# A minibinder against a Campylobacter MerR family regulator

The starting design was a helical minibinder of 78 residues that lay with its second and third helices against a MerR family transcriptional regulator from Campylobacter. All structures described here, and every gain, loss or lack of change in binding, were computed rather than measured.

Target sequence: MAYTIIEVEKRTAISSRTLRFWASKGLFPFVETDKNGVRYFSQKDLEWALWISFYRSIGMSIEKIKEYIELSRYGVKSAKERKKMIEEQKNLIEAERLRLDETLDLLKMKMDYYDALLRQGKDIANPQDKNYKMPDPTKCRAFLRQVEKAQIHFRDEKPQQKASKKKLVKKTLQA

Starting design: MPTAEEFWEELDELRELVEASKGEKDSDKLIELIRVLREAGDAIKRSDVSGEDRRRLNHKSRRIMTSFFYNFLASSEQ

This is the structural model for those sequences.
Amino acid sequence: MAYTIIEVEKRTAISSRTLRFWASKGLFPFVETDKNGVRYFSQKDLEWALWISFYRSIGMSIEKIKEYIELSRYGVKSAKERKKMIEEQKNLIEAERLRLDETLDLLKMKMDYYDALLRQGKDIANPQDKNYKMPDPTKCRAFLRQVEKAQIHFRDEKPQQKASKKKLVKKTLQA
Amino acid sequence: MPTAEEFWEELDELRELVEASKGEKDSDKLIELIRVLREAGDAIKRSDVSGEDRRRLNHKSRRIMTSFFYNFLASSEQ
């Protein structure tokens, strides 16, 4: 049974624009085009849409899903590479979870501060408040000197770790 | 326009359908179910409910969708 793009849209609630984009990216392996340029989707393409939807739900990009689909054509011969792609996605999600946990820890510290503020009526961490406790400048200068000394060793190190972390965050936000 | 409570009740019905679909392997039934889940999510996004209500409804919708994919994967990879 063959479906036009409009019939697939009605069956799946995926917009025609999205379906054309996915088809143009090669995500539908059984799509055929007639002599007039009309695309026809098979029942297998609709079933494949369930798998595309699944991979989207776990945060994979369209480009990664295309790579996965192309690899899947080789069956077990590509299983190791396909597993590696899934492991990479898992690692990205784990890194994002850790980042979110760290952010929640900061929020908890902030909530604890406001609980204390409301009990005591003093906004001691607010530089605009009369009860503000200025940091000890001698300890600040000592710390800054330590940072400066450490930068000599930092100049001998590669900055690639920051780029890798930045790349992971960017991919997660795009999903 | 549906109220936030009406959306919530509709999502509860969809959650029950997803729970009942456990073990379902008929692709036409699965395609229809995810279509209805998508339409519900889209309707919530287009709604005029408050931002807080929309956040809660979107969260519930995503959890139901996650349950759908869990059932789909479990049935497909036995």
């Amino acid at each position: 049974m063959a479906y036009t793009i409009i019939e697939v849209e009605k069956r799946t609630a995926i917009s025609s624009r999205t379906l054309r984009f996915w088809a143009s990216k090669g995500l539908f392996p059984f799509v055929e085009t007639d002599k007039n340029g009309v695309r026809y989707f098979s029942q297998k393409d609709l079933e494949w849409a369930l798998w595309i939807s699944f991979y989207r739900s776990i945060g994979m990009s369209i480009e990664k899903i295309k790579e996965y689909i192309e690899l899947s054509r080789y069956g077990v011969k590509s299983a190791k590479e396909r597993k590696k792609m899934i492991e990479e996605q898992k690692n990205l999600i784990e890194a994002e979870r850790l980042r979110l946990d760290e952010t929640l820890d900061l929020l908890k510290m902030k909530m604890d501060y406001y609980d204390a503020l409301l009990r005591q009526g003093k906004d001691i961490a607010n530089p605009q408040d009369k009860n503000y406790k200025m940091p000890d400048p001698t300890k600040c200068r000592a710390f800054l000197r330590q940072v400066e000394k450490a930068q000599i060793h930092f100049r001998d190190e590669k900055p690639q770790q920051k780029a890798s972390k930045k790349k992971l965050v960017k991919k997660t936000l795009q999903a | 326009m549906p109220t936030a409570e009406e959306f919530w009740e509709e999502l509860d019905e969809l959650r029950e359908l997803v729970e009942a679909s456990k073990g379902e392997k008929d692709s036409d039934k699965l395609i229809e179910l995810i279509r209805v889940l998508r339409e519900a999510g889209d309707a919530i996004k287009r709604s005029d409910v408050s931002g807080e209500d929309r956040r809660r409804l979107n969260h519930k919708s995503r959890r139901i969708m996650t349950s759908f994919f869990y059932n789909f994967l479990a049935s497909s990879e036995q």

Binder helix 2 made the polar contacts, with Ser27 and Asp28 near target Arg11, Gln43 and Glu47, and Arg35 and Arg38 along the target stretch from Arg11 to Ile14. Helix 3 laid Phe69, Phe72 and Leu73 across a hydrophobic patch formed by target Leu50, Trp51 and Phe54. Each variant was compared with the reference, the best design up to that point.

## The aromatic patch and the helix 2 arginines

The first mutation, p.Phe72Trp, enlarged a helix 3 ring that rested on target Leu50, Trp51 and Phe54. With this change, the predicted hold of the binder on the target was about the same. The indole kept Leu50 and Trp51 but traded Phe54 for target Glu47, and nearby contacts shifted in ways that may have balanced out. The starting design remained the reference.

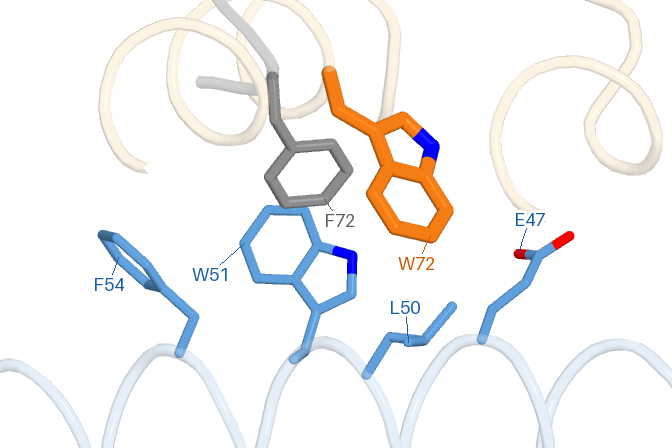
The p.Phe72Trp site, with the old side chain in gray, the new one in orange, and target Glu47, Leu50, Trp51 and Phe54 in blue. Throughout, dashed lines are the polar contacts of just the one model drawn; some don't hold up in repeat predictions, and the text doesn't count them.

On helix 2, p.Arg35His replaced an arginine that lay along target Arg11, Thr12 and Ala13. Should histidine be adopted, the prediction ran, the target would be held far more weakly. The variant could not be placed reliably, so its contacts were unknown. A short, mostly neutral ring probably could not supply the reach or charge of arginine.

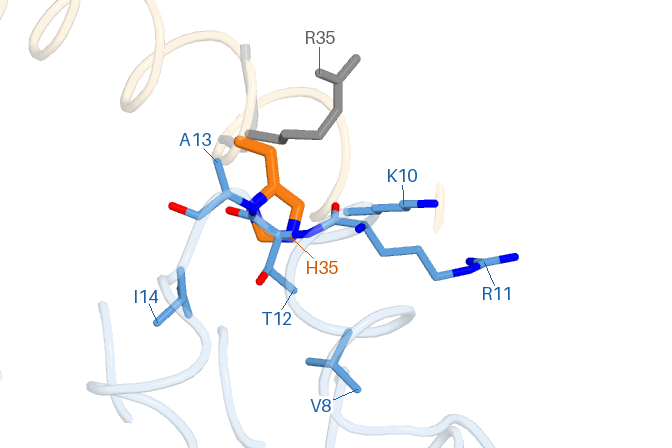
The p.Arg35His variant laid onto the earlier design's pose, beside target Arg11, Thr12 and Ala13.

One turn along, p.Arg38Ser shortened a residue that touched target Ala13 and Ile14 and hydrogen-bonded to target Ser53 and the Thr12 backbone. When it was modeled, the complex was destabilized. No trustworthy binding arrangement emerged, and serine was presumably too short to span the same gap.

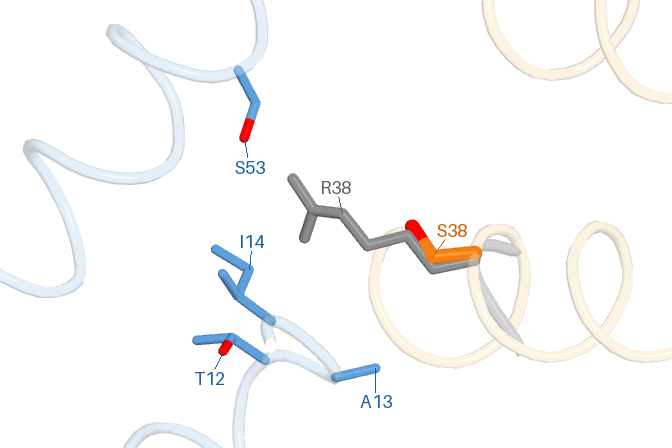
The p.Arg38Ser variant superimposed on the earlier design's pose, with target Thr12, Ala13, Ile14 and Ser53.

## The middle of helix 2 and the surface around target Ser53

The mutation p.Val36Lys altered a helix 2 residue that made no consistent contact with the target. For this variant, the model expected binding to rise, and it became the reference. Lysine made no lasting contact either, so the interface did not explain the gain. It may have steadied the binder itself, since lysine suits a helix better than β-branched valine does.

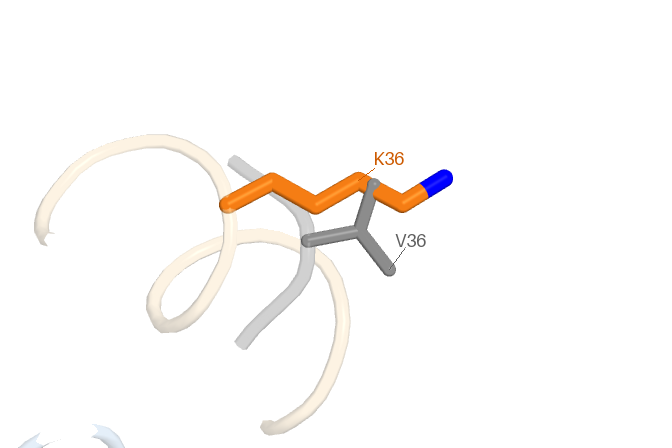
The p.Val36Lys site, with no target residue close enough to be drawn.

On helix 3, p.Phe69Tyr added a hydroxyl to a ring lying against target Ser53, Phe54 and Ser57. With tyrosine there, the computed hold was essentially unchanged, and the reference kept phenylalanine. The new ring met the same residues, and its hydroxyl apparently found nothing useful to do.

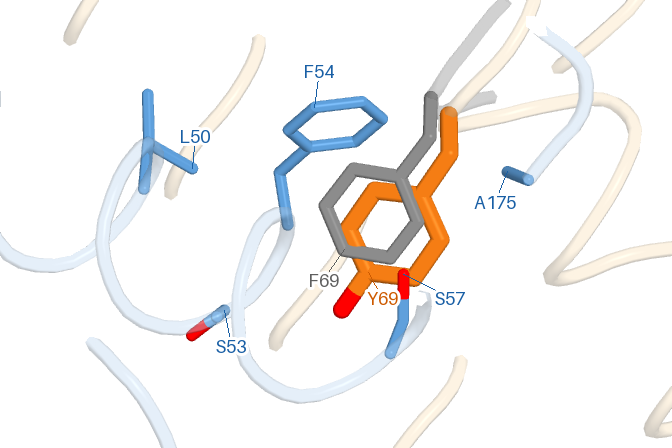
The p.Phe69Tyr site, with target Leu50, Ser53, Phe54 and Ser57.

Back on helix 2, p.Ile34Tyr replaced a side chain that only grazed target Leu50 and Ser53. Were it adopted, the target was predicted to be held more tightly, and it joined Lys36 in the reference. Tyr34 settled against target Thr12, Ile14 and Leu50 and hydrogen-bonded to target Ser53. Binder Arg38 gave up its own bond to Ser53 and moved its backbone bond to target Ala13, which binder Arg35 no longer touched. The ring probably filled space that isoleucine had left open.

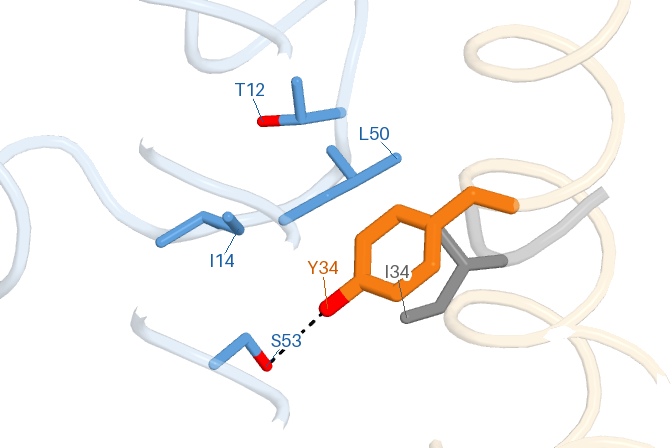
The p.Ile34Tyr site among target Thr12, Ile14, Leu50 and Ser53.

The mutation p.Leu73Ile moved the branch point of a helix 3 residue that, in this reference, touched only target Trp51. When it was modeled, the complex was largely unaffected, and leucine stayed. Isoleucine reached target Phe54 as well as Trp51, but that extra hydrophobic contact seemed to be worth little.

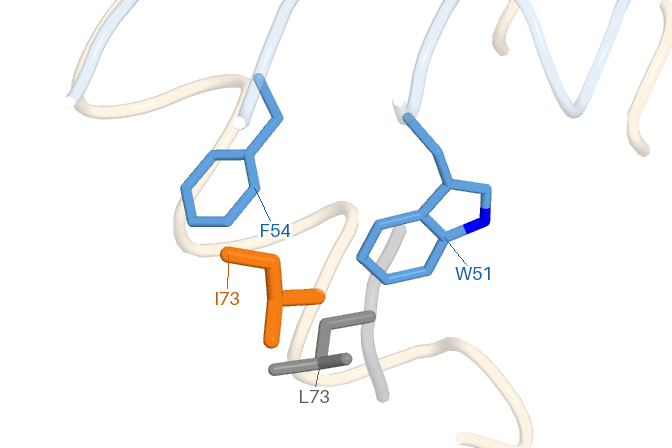
The p.Leu73Ile site beside target Trp51 and Phe54.

## The polar contacts of helix 2

The charge reversal p.Arg35Glu fell on the arginine that now lay against target Arg11 and Thr12. For this mutation, the model expected binding to fall sharply. No dependable placement was found, even though target Arg11 might have looked like a partner for glutamate. Taken with the histidine result, this suggested a need for arginine's length or positive charge where the target helix ended in a loop.

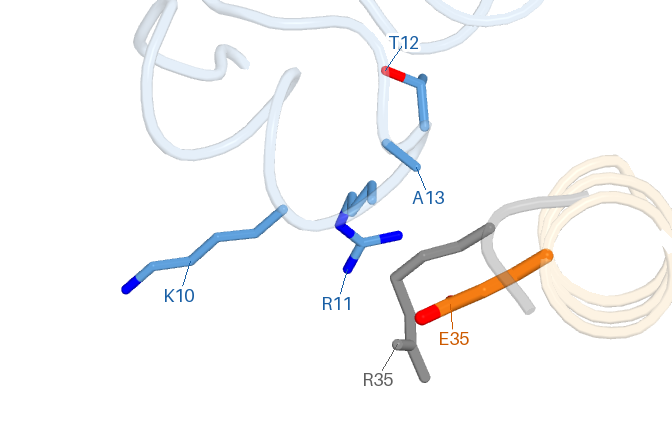
The p.Arg35Glu site, with target Lys10, Arg11, Thr12 and Ala13.

At the start of the helix, p.Ser27Asp replaced a serine that hydrogen-bonded to target Gln43 and Glu47. With aspartate, the predicted hold loosened greatly. The position of the binder became uncertain, but repulsion between the new carboxylate and target Glu47 was a plausible cause.

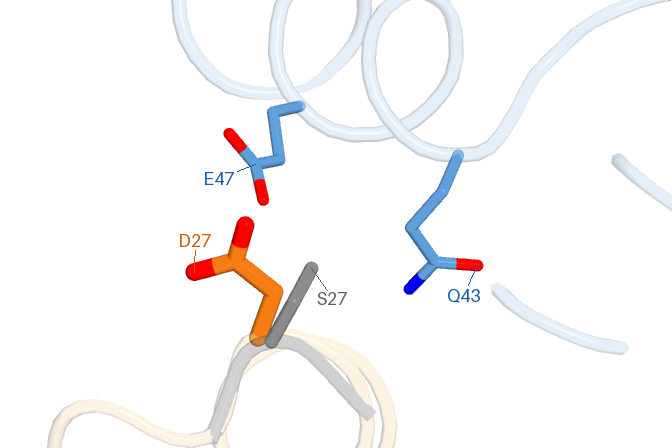
The p.Ser27Asp variant laid onto the earlier design's pose, near target Gln43 and Glu47.

The mutation p.Arg38Ile removed the arginine that touched target Ala13 and Ile14 and bonded to the Ala13 backbone. Should isoleucine be adopted, the model indicated, the target would be held more weakly. Ile38 kept only a nonpolar contact with Ala13, and binder Tyr34 lost touch with target Thr12. Like serine, isoleucine probably lacked the reach to offer the target backbone a hydrogen bond, and it had no side-chain donor in any case.

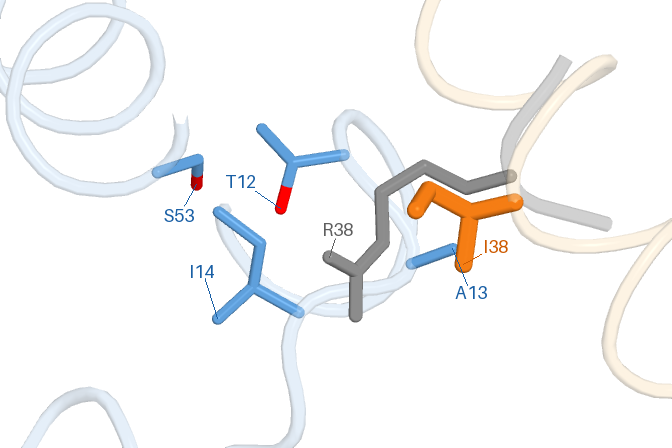
The p.Arg38Ile site, with target Thr12, Ala13, Ile14 and Ser53.

The next variant, p.Ser27Leu, put a hydrocarbon in place of the hydroxyl that bonded to target Gln43 and Glu47. When it was modeled, the complex was about as stable as before, and serine was retained. Leucine leaned on both residues without hydrogen bonding. The serine's bonds therefore seemed replaceable, which pointed to charge as the trouble with aspartate.

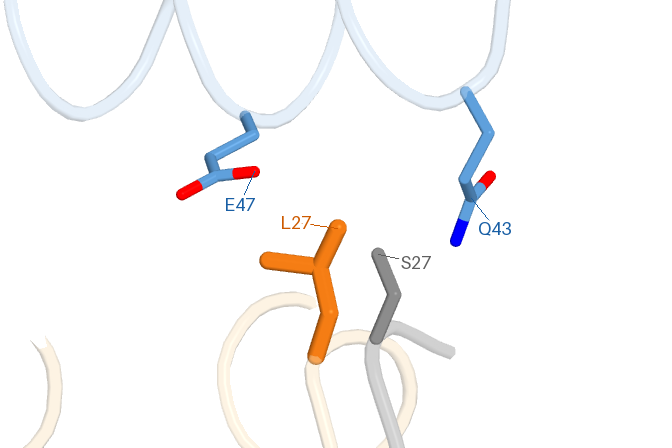
The p.Ser27Leu site beside target Gln43 and Glu47.

## Helix 3 against target Trp51 and Phe54

The mutation p.Phe69Asn put a small amide in place of a ring that by now touched only target Phe54. For this variant, the model expected binding to hold, and the reference stood. Asparagine still met Phe54. Binder Phe72 lost target Leu50 and Trp51, while new contacts included binder Leu73 with Leu50 and a salt bridge from binder Glu77 to target Arg82. Helix 3 may have resettled, with gains offsetting losses.

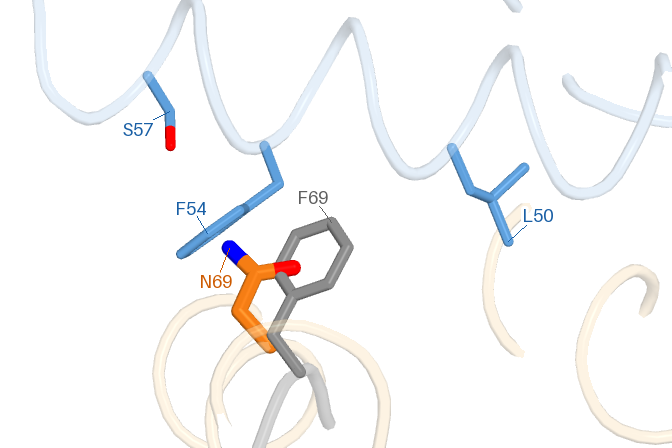
The p.Phe69Asn site, with target Leu50, Phe54 and Ser57.

One turn further, p.Leu73Ala cut the leucine resting on target Trp51 down to a methyl group. With alanine, the predicted hold tightened greatly, and this variant became the reference. Ala73 still touched Trp51, binder Phe69 now reached it too, and binder Arg38 regained its hydrogen bond to target Ser53. Since the equally bulky isoleucine had made little difference, the smaller size probably let the binder seat more snugly.

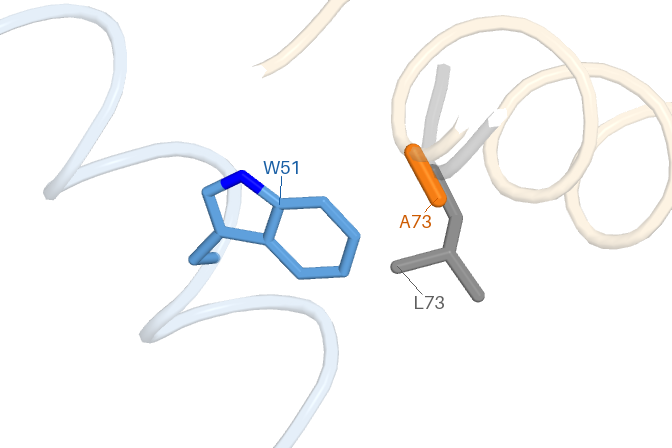
The p.Leu73Ala site against target Trp51.

## Helix 2 beside target Arg11 to Ile14

The mutation p.Tyr34Phe removed the hydroxyl bonded to target Ser53 from the ring lying on target Thr12, Ile14 and Leu50. Were it adopted, the target was expected to be held about equally tightly, so tyrosine stayed. Phenylalanine preserved the ring's contacts, and binder Ile31 picked up target Leu50. The earlier gain at position 34 thus seemed to come mainly from the ring.

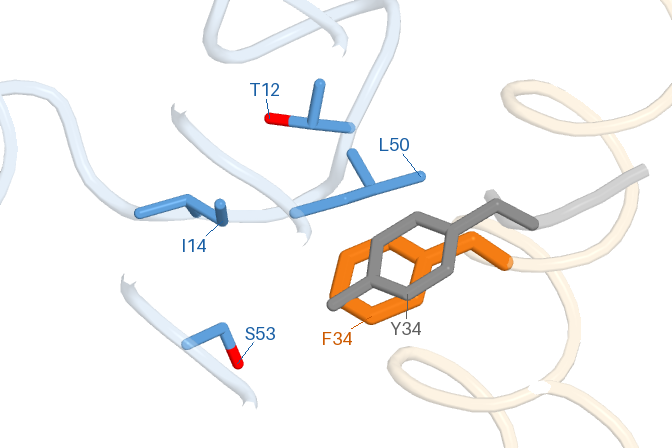
The p.Tyr34Phe site among target Thr12, Ile14, Leu50 and Ser53.

Nearby, p.Glu32Asp shortened an acidic binder residue with no persistent target contact. When it was modeled, the complex was essentially unaffected, and glutamate was kept. Aspartate only brushed target Arg11, probably too lightly to matter.

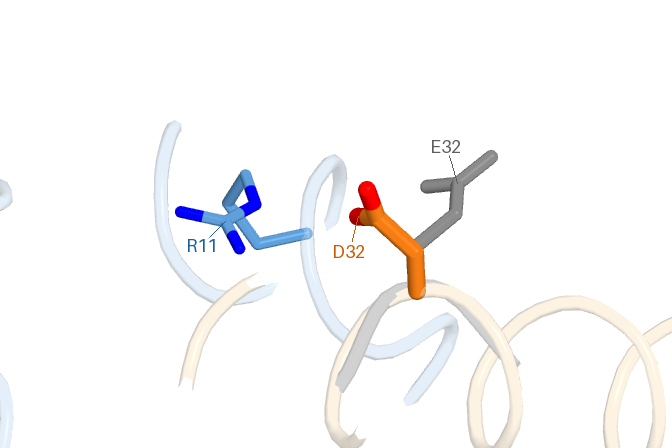
The p.Glu32Asp site near target Arg11.

## The whole interface

The best design carried p.Ile34Tyr, p.Val36Lys and p.Leu73Ala. It was predicted to bind far better than the starting design, and its interface was modeled with confidence.

Final design: MPTAEEFWEELDELRELVEASKGEKDSDKLIELYRKLREAGDAIKRSDVSGEDRRRLNHKSRRIMTSFFYNFAASSEQ

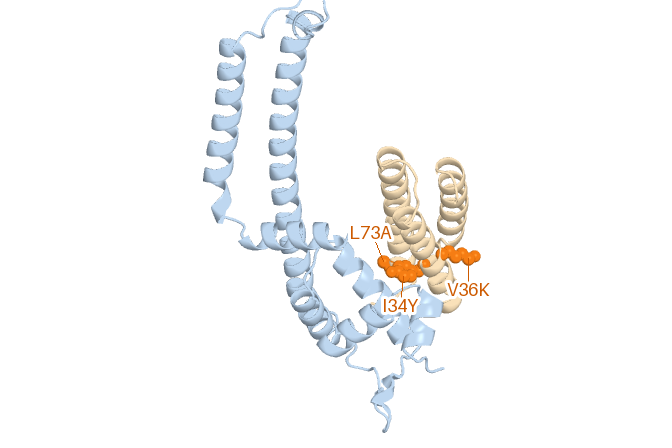
The final complex, with the target in pale blue, the binder in pale orange, and the side chains from p.Ile34Tyr, p.Val36Lys and p.Leu73Ala as orange spheres.

On binder helix 2, the predictions favored arginines at 35 and 38 along target Arg11 to Ile14, and an aromatic ring at 34, with or without a hydroxyl, against target Thr12, Ile14 and Leu50. Lysine was preferred to valine at 36, outside the contact surface. On helix 3, they favored a small alanine at 73 against target Trp51, beside rings at 69 and 72 that covered the hydrophobic patch. In the backgrounds tested, position 72 also accepted tryptophan, and 69 accepted tyrosine or asparagine. Binder position 27 was suited by an uncharged residue, either serine or leucine. The predictions argued against an acid there beside target Glu47, against shorter replacements for either arginine, and against bulk at 73.